# A nanobody against a bacterial carrier domain-containing protein

The starting design is a nanobody that sits against a bacterial carrier domain-containing protein, using all three CDR loops and a little framework.

Target sequence: MERTEILSIMNAIMAKKGRAEITDESQATRDVNFRSLDFSEAALRIEMKIDRELTFDAASMRKIETVKDVLDFFEEATKPA

Starting design: EVQLVESGGGLVQPGGSLTLSCAASGSTSSIEVTAWYRQAPGKKRELVAGIFIFGTGVYMDSVKGRFTISRDNAKNSVYLQMNSLRAEDTAVYYCAAGFWNISLRLEEFDYWGQGTLVTVSS

The predicted pose of the binder on its target:
């Protein structure tokens, strides 16, 4: 899945919750108010769109700090096997 | 405030199984992520598995395929099913709850249980 589509999904969640659009990938997720609940909802929407369950690596989850890290994570997780 | 109480620890032979429980009470609707950590004697507390409120379980490589994390929202409880136990799984197991963290780093969790001891020995 392309990074622009992943960011669009994240911003649809932000809009649904009345939050500002994410425009700067370098910001920390907590600073843009993108939390664990929002990450989980984004994962569910991505799974529905690609029609498969994502497998998450806990070591990779420990590295997530910024919006860029979330985009990198979902881009990698949605790559064809 | 949230209180977490672990249970289900005990002595088990190698290859055996145990189910750990983490019961949450208090302001439980604010919990967005729950994780299991463990600490062996003389070692750092390490992540085992995590589960998000809408997600599937996430596992460290050392337990993947052997351990399963699950949630029962009706009981405000998270479980760790541990199969094919090995001596290196011997540790105190802690559950932790977070409200906002995407990262599963230890320092980002807000609430911790007291721990439950798992001993894997012949």
């Amino acid at each position: 899945m392309e990074r622009t589509e992943i960011l669009s999904i994240m911003n649809a969640i932000m809009a649904k919750k009345g939050r500002a659009e994410i425009t700067d990938e370098s910001q920390a997720t907590r600073d843009v108010n993108f939390r664990s609940l929002d990450f989980s909802e984004a994962a569910l929407r991505i799974e529905m769109k690609i029609d498969r369950e994502l497998t998450f690596d806990a070591a990779s989850m420990r590295k997530i700090e910024t919006v860029k890290d979330v985009l990198d994570f979902f881009e990698e997780a949605t790559k064809p096997a | 405030e949230v209180q977490l109480v672990e249970s289900g620890g005990g002595l088990v032979q190698p290859g055996g199984s145990l189910t750990l429980s983490c019961a949450a009470s208090g302001s439980t609707s604010s919990i967005e992520v729950t994780a299991w950590y463990r600490q062996a004697p003389g070692k750092k507390r390490e992540l085992v598995a995590g589960i998000f409120i809408f997600g599937t379980g996430v596992y460290m490589d050392s337990v993947k395929g052997r351990f399963t994390i699950s949630r029962d929202n009706a009981k405000n409880s998270v479980y760790l099913q541990m199969n094919s136990l090995r001596a290196e799984d011997t540790a105190v197991y802690y559950c932790a709850a977070g409200f906002w963290n995407i990262s599963l780093r230890l320092e980002e969790f807000d609430y911790w249980g007291q721990g439950t001891l798992v001993t894997v020995s012949s």

CDR1 meets target S36 and L37. CDR2 covers the helix from target S36 to L44 and reaches target F56, A58 and M61. CDR3 lies between the target loops around R35 and I64. Numbering is sequential along each chain, with no antibody scheme, and edits always name binder residues.

Every structure and outcome here comes from computational prediction, with nothing measured in an assay. Each variant is compared with its parent, the best design so far.

## CDR1, CDR3 and the surface around target S36

The first variant combines E32L, V33R and I102D. Binder E32 hydrogen-bonds to target S36 and the L37 backbone, binder V33 grazes S36, and binder I102 nestles among target T29, F34, R35, S36, F39 and I64. Predicted affinity falls, and the complex cannot be placed reliably. Burying a charge among hydrophobic residues is a plausible cost, though no edit is isolated.

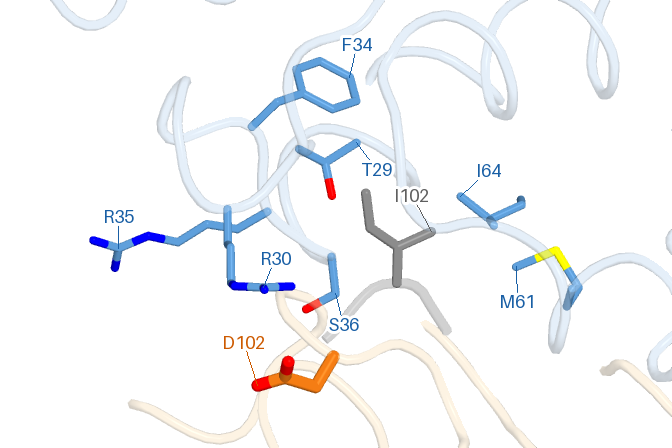
I102D is overlaid on the parent's pose near target F34, R35 and I64, with the old side chain gray, the new one orange and target residues blue. Dashes in these pictures mark polar contacts in a single prediction; the text goes by what most predictions agree on, which may be fewer bonds.

E32W, V58R, W100E and I102F again alter positions 32 and 102. They also replace V58, which rests on target F56, A58 and M61, and W100, which lies against target R30 and R35 and pairs backbones with S36. The set is computed to be unfavorable, with no dependable pose. Crowding or misplaced charge could be responsible.

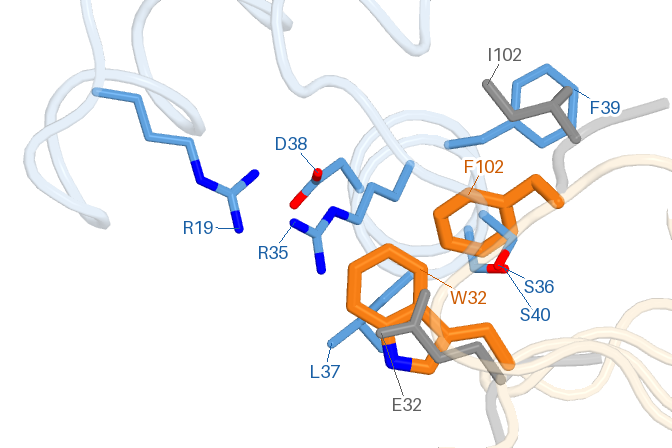
I102F and E32W are overlaid on the parent's pose beside target R35, S36, L37 and F39.

E32V, V58Y and Y59G change the hydrogen-bonding glutamate, the same valine, and a tyrosine whose backbone bonds to that of target A58. Predicted affinity falls. The binding geometry is uncertain, but valine cannot make the glutamate's side-chain hydrogen bonds, and glycine may loosen the strand.

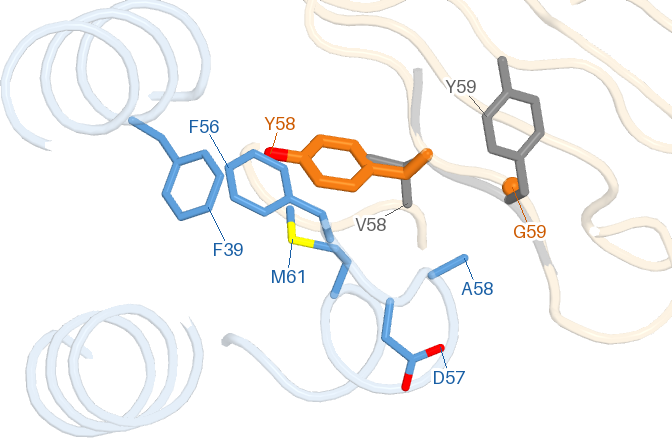
V58Y and Y59G are laid onto the parent's pose near target F56, A58 and M61.

F99Y, W100E, S103Y and R105F all lie in CDR3. Beside W100, binder F99 brushes target S36, while binder S103 bonds to the backbone of target R62 and binder R105 leans on that residue. This variant is computed to be unfavorable and yields no trustworthy pose. Losing the tryptophan's broad packing surface may contribute.

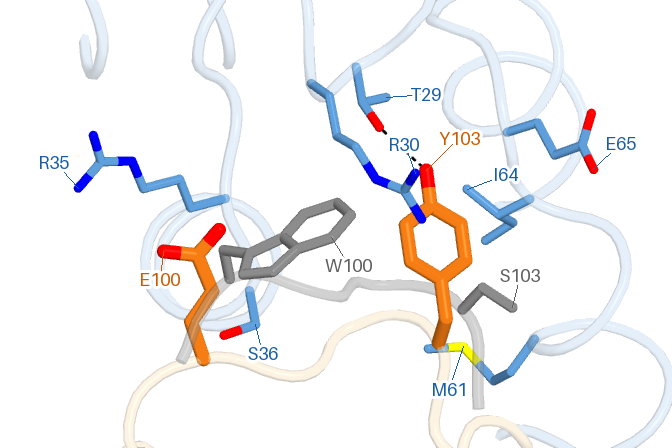
S103Y and W100E are shown with target R30, R35, I64 and E65.

## CDR2 and the patch around target F56

G57T adds a side chain where glycine has no lasting target contact. Predicted affinity rises, and the edit is carried forward. The threonine hydrogen-bonds to target T55 and pairs backbones with target F56. Binder F52 and F54 gain contacts with target S40, and binder T56 with target A43, while some framework packing is lost. Threonine favors extended strands, so it may help order CDR2.

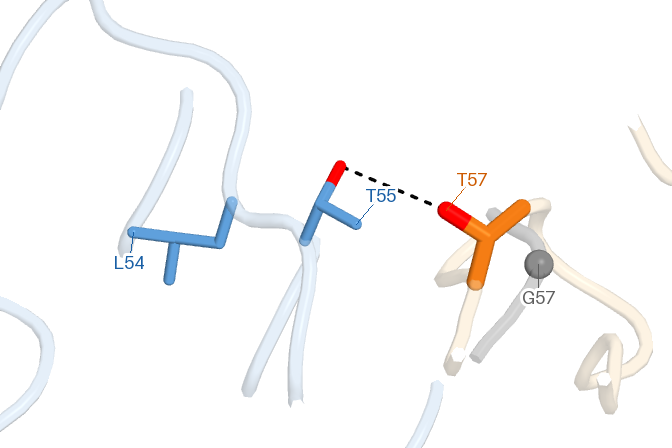
G57T is shown beside target L54 and T55.

V58I adds one carbon to the valine resting on target F56, A58 and M61. Predicted affinity falls sharply, and no reliable pose remains. Since both side chains are hydrophobic, the position seems sensitive to shape.

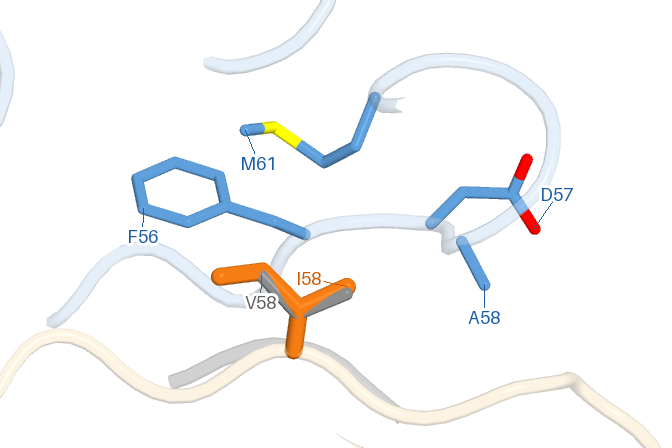
V58I is shown against target F56, A58 and M61.

E32D, V58F, S103G and R105I come together. Besides the valine's packing, this parent has salt bridges from E32 to target R35 and from R105 to target E65, and S103 pairs backbones with target R62. The combination is computed to be unfavorable. Both salt bridges and that backbone bond disappear, which may explain the result. Binder F58 keeps the valine's partners, so a larger residue can be accommodated here.

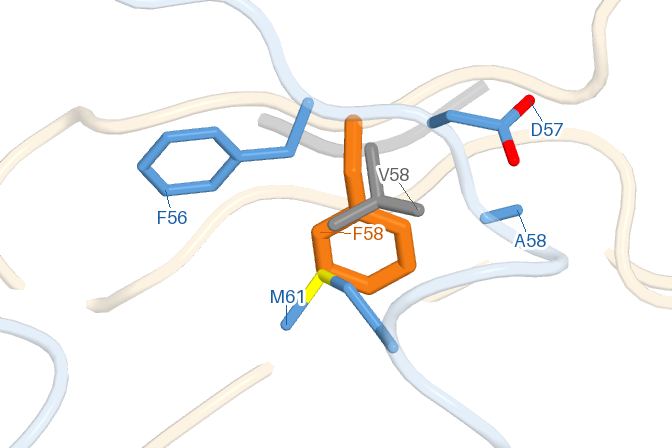
V58F is shown with target F56, A58 and M61.

F54Y, V58Y, F99T and R105H revisit the valine and the bridging arginine. They also replace F54, which covers target L37, S40, E41 and L44, and F99, whose backbone bonds to target R35. Predicted affinity falls steeply. Without a credible pose, contacts cannot identify the cause.

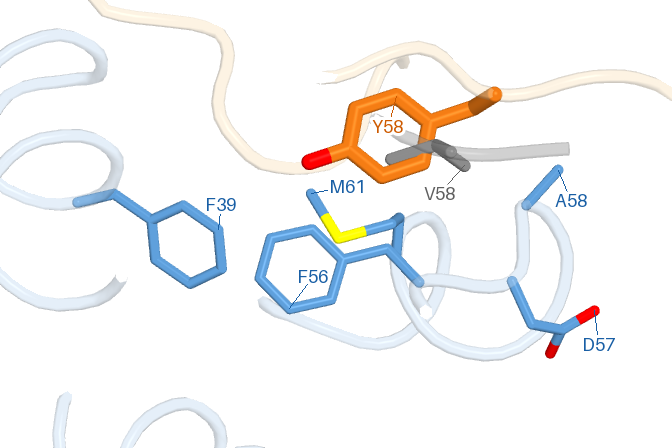
V58Y is shown near target F39, F56, A58 and M61.

## CDR3 between target F34 and E65

F52K, T57F, I102W and L104I span two loops. Binder F52 contacts target S36, F39, S40 and M61, and binder T57 bonds to target T55 and F56. Binder I102 sits among target F34, F39 and I64, and binder L104 touches target M61. The variant is computed to be strongly unfavorable, and its placement is unresolved. A buried lysine or an oversized tryptophan could disrupt this largely nonpolar center.

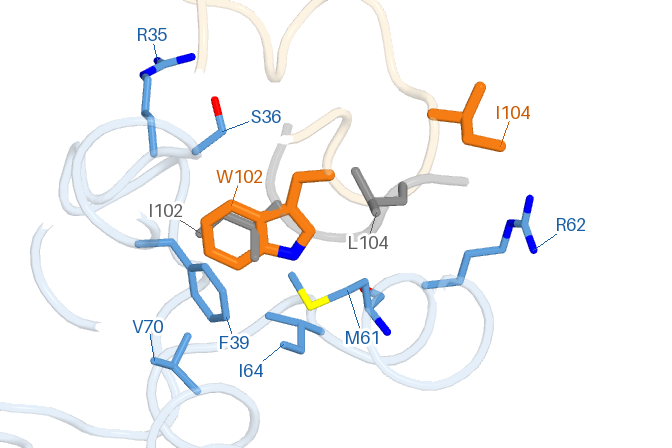
I102W and L104I are shown with target F39, M61 and I64.

S103E replaces the serine that pairs backbones with target R62. Predicted affinity falls sharply, leaving no dependable complex. The longer, acidic side chain may crowd the loop or be repelled by nearby target E65.

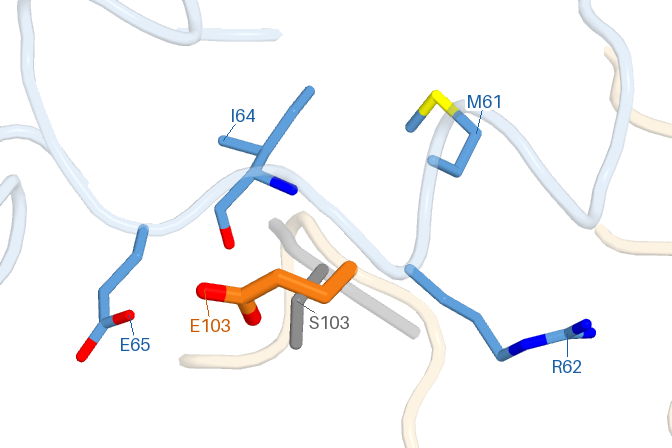
S103E is shown beside target R62, I64 and E65.

I102T puts a smaller, polar residue where isoleucine meets target T29, F34, R35, F39 and I64. On its own, the edit is computed to be strongly unfavorable, and the pose becomes uncertain. Threonine keeps the branching, so the pocket probably needs isoleucine's nonpolar bulk.

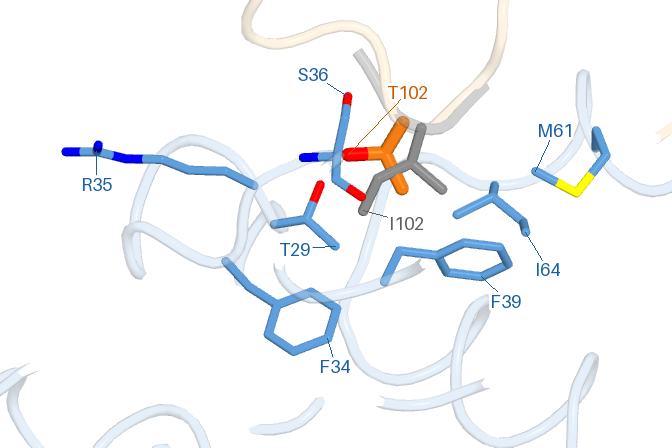
I102T is shown among target T29, F34, F39 and I64.

## Target R35 and the adjoining helix

E32D, T56I and F99V touch all three loops. Binder E32 bridges to target R35 and bonds to S36 and L37, binder T56 rests on target A43 and F56, and the backbone of binder F99 bonds to target R35. Predicted affinity rises sharply, and all three edits enter the parent.

Binder D32 keeps the salt bridge, while I56 extends its packing to target F39 and S40. Binder V99 lies against target R35 and pairs backbones with S36, and binder W100 gains target N33 and F34. A closer fit along this stretch likely outweighs the hydrogen bonds that binder T57 loses, although no single edit can be credited.

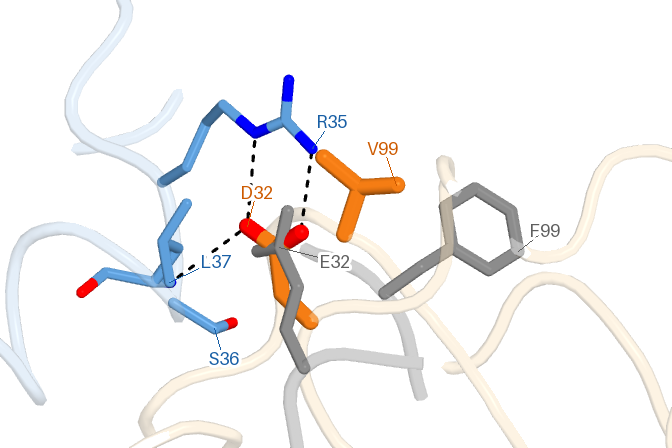
E32D and F99V are shown with target R35, S36 and L37.

D32E, F54Q, T57Y and I102A alter the partner of target R35, the ring over target L37, S40 and E41, a threonine now only skimming target F56, and the pocket isoleucine. Predicted affinity falls steeply. Binder E32 retains the salt bridge and Q54 hydrogen-bonds to the helix, but A102 reaches only target R35. The emptied pocket is the likeliest cause, in keeping with I102T.

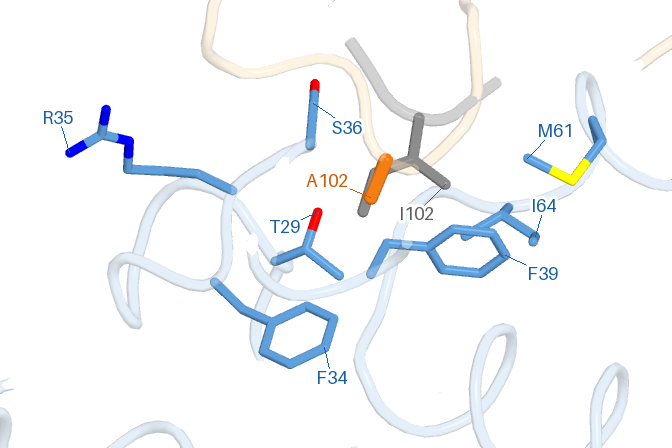
I102A is shown among target F34, R35, F39 and I64.

F54L alone replaces the ring lying on target L37, S40 and E41. Predicted affinity is essentially unchanged, so the parent stays. Leucine covers the same residues plus target L44, without the backbone bond to S40. An aromatic ring appears unnecessary here.

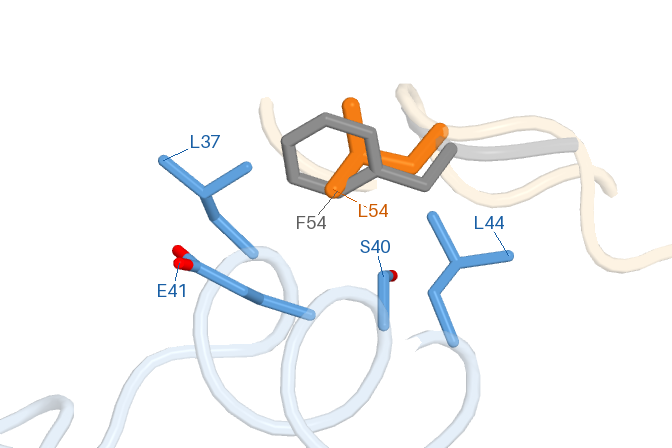
F54L is shown against target L37, S40, E41 and L44.

D32Y, F52Y and I53Y put tyrosines in place of the acid paired with target R35, the ring on target S36, F39 and M61, and an isoleucine touching target L37. The set is computed to be strongly unfavorable. Binder Y32 loses the salt bridge and the bond to the target L37 backbone, Y52 loses target S36, and V99 no longer rests on target R35. A weaker hold on this stretch is a reasonable explanation.

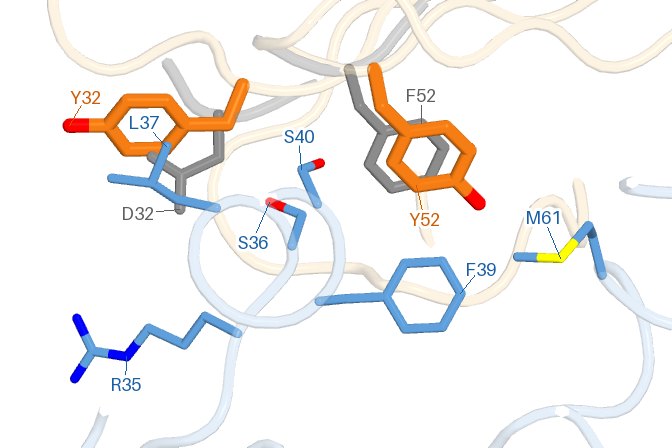
F52Y and D32Y are shown with target R35, S36, L37, F39 and M61.

D32E, I53V, F54L and L106P change that same acid, two residues lying on target L37, and a CDR3 leucine with no persistent target contact. The combination is computed to be favorable and becomes the parent. Binder E32 keeps the salt bridge, V53 eases away from target L37, L54 reaches target L44, and I102 gains target R35. These small shifts do not clearly explain the gain, and F54L alone is neutral. Binder P106 stays off the target but might stiffen CDR3.

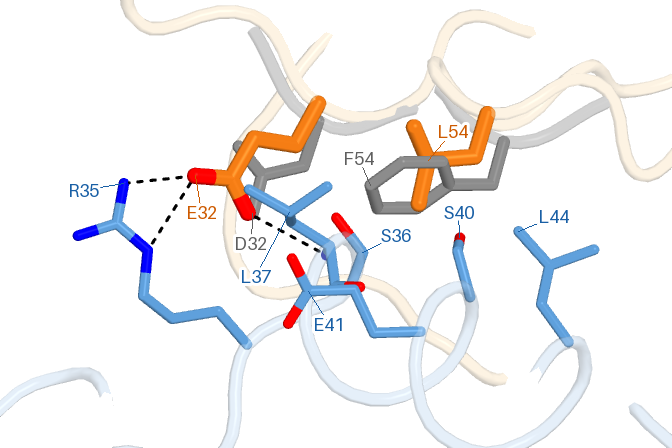
D32E and F54L are shown along target R35, L37, S40 and L44.

F52H places a smaller, polar ring where phenylalanine meets target S36, F39 and M61. Predicted affinity falls. Histidine hydrogen-bonds to target S36 but gives up F39 and M61, which suggests that nonpolar packing is worth more here than the new bond.

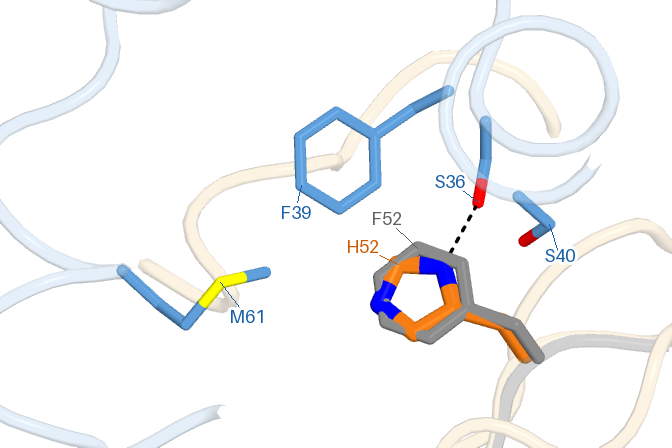
F52H is shown with target S36, F39 and M61.

I56Y, E108H and D110E replace an isoleucine on target S40 and F56, a glutamate near the like charge of target E65, and an aspartate grazing target R30. Predicted affinity holds about level, and the parent is retained. Binder Y56 hydrogen-bonds to target E47 and the L44 backbone, and binder H108 to target E65. Packing lost between binder F52 and target F39, and between binder V58 and target M61, may offset those gains.

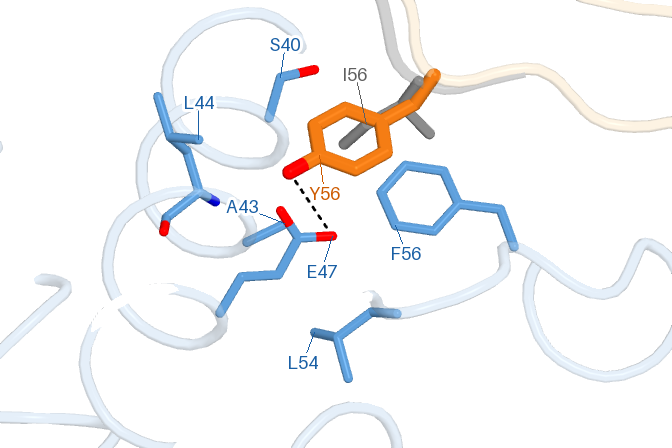
I56Y is shown near target S40, L44, E47 and F56.

## The whole interface

The best design overall carries I53V, F54L, T56I, G57T, F99V and L106P, with position 32 back at glutamate. Its predicted affinity is far above that of the start, and its interface is modelled with confidence.

Final design: EVQLVESGGGLVQPGGSLTLSCAASGSTSSIEVTAWYRQAPGKKRELVAGIFVLGITVYMDSVKGRFTISRDNAKNSVYLQMNSLRAEDTAVYYCAAGVWNISLRPEEFDYWGQGTLVTVSS

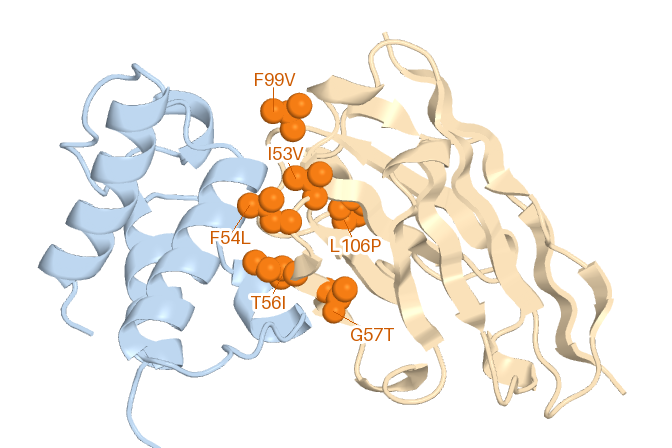
The final complex is shown with the target pale blue, the binder pale orange and side chains that differ from the start as orange spheres.

The predictions favor a hydrophobic center, with binder I102 among target F34, F39 and I64, binder F52 on target F39 and M61, and binder V58 on target F56, A58 and M61. Along the helix, they accept leucine or phenylalanine at binder position 54. They prefer threonine to glycine at binder position 57, while I56 and V99 are supported only as part of a group.

Around that center, the favored designs keep glutamate or aspartate at binder position 32 for target R35, W100 across target R30 and N33 to R35, a small serine at 103, and R105 paired with target E65.

The predictions argue against polar replacements at binder positions 52 and 102, glutamate at 103, and even a modest enlargement of V58. Extra hydrogen bonds bring no computed benefit where they come with a loss of central packing.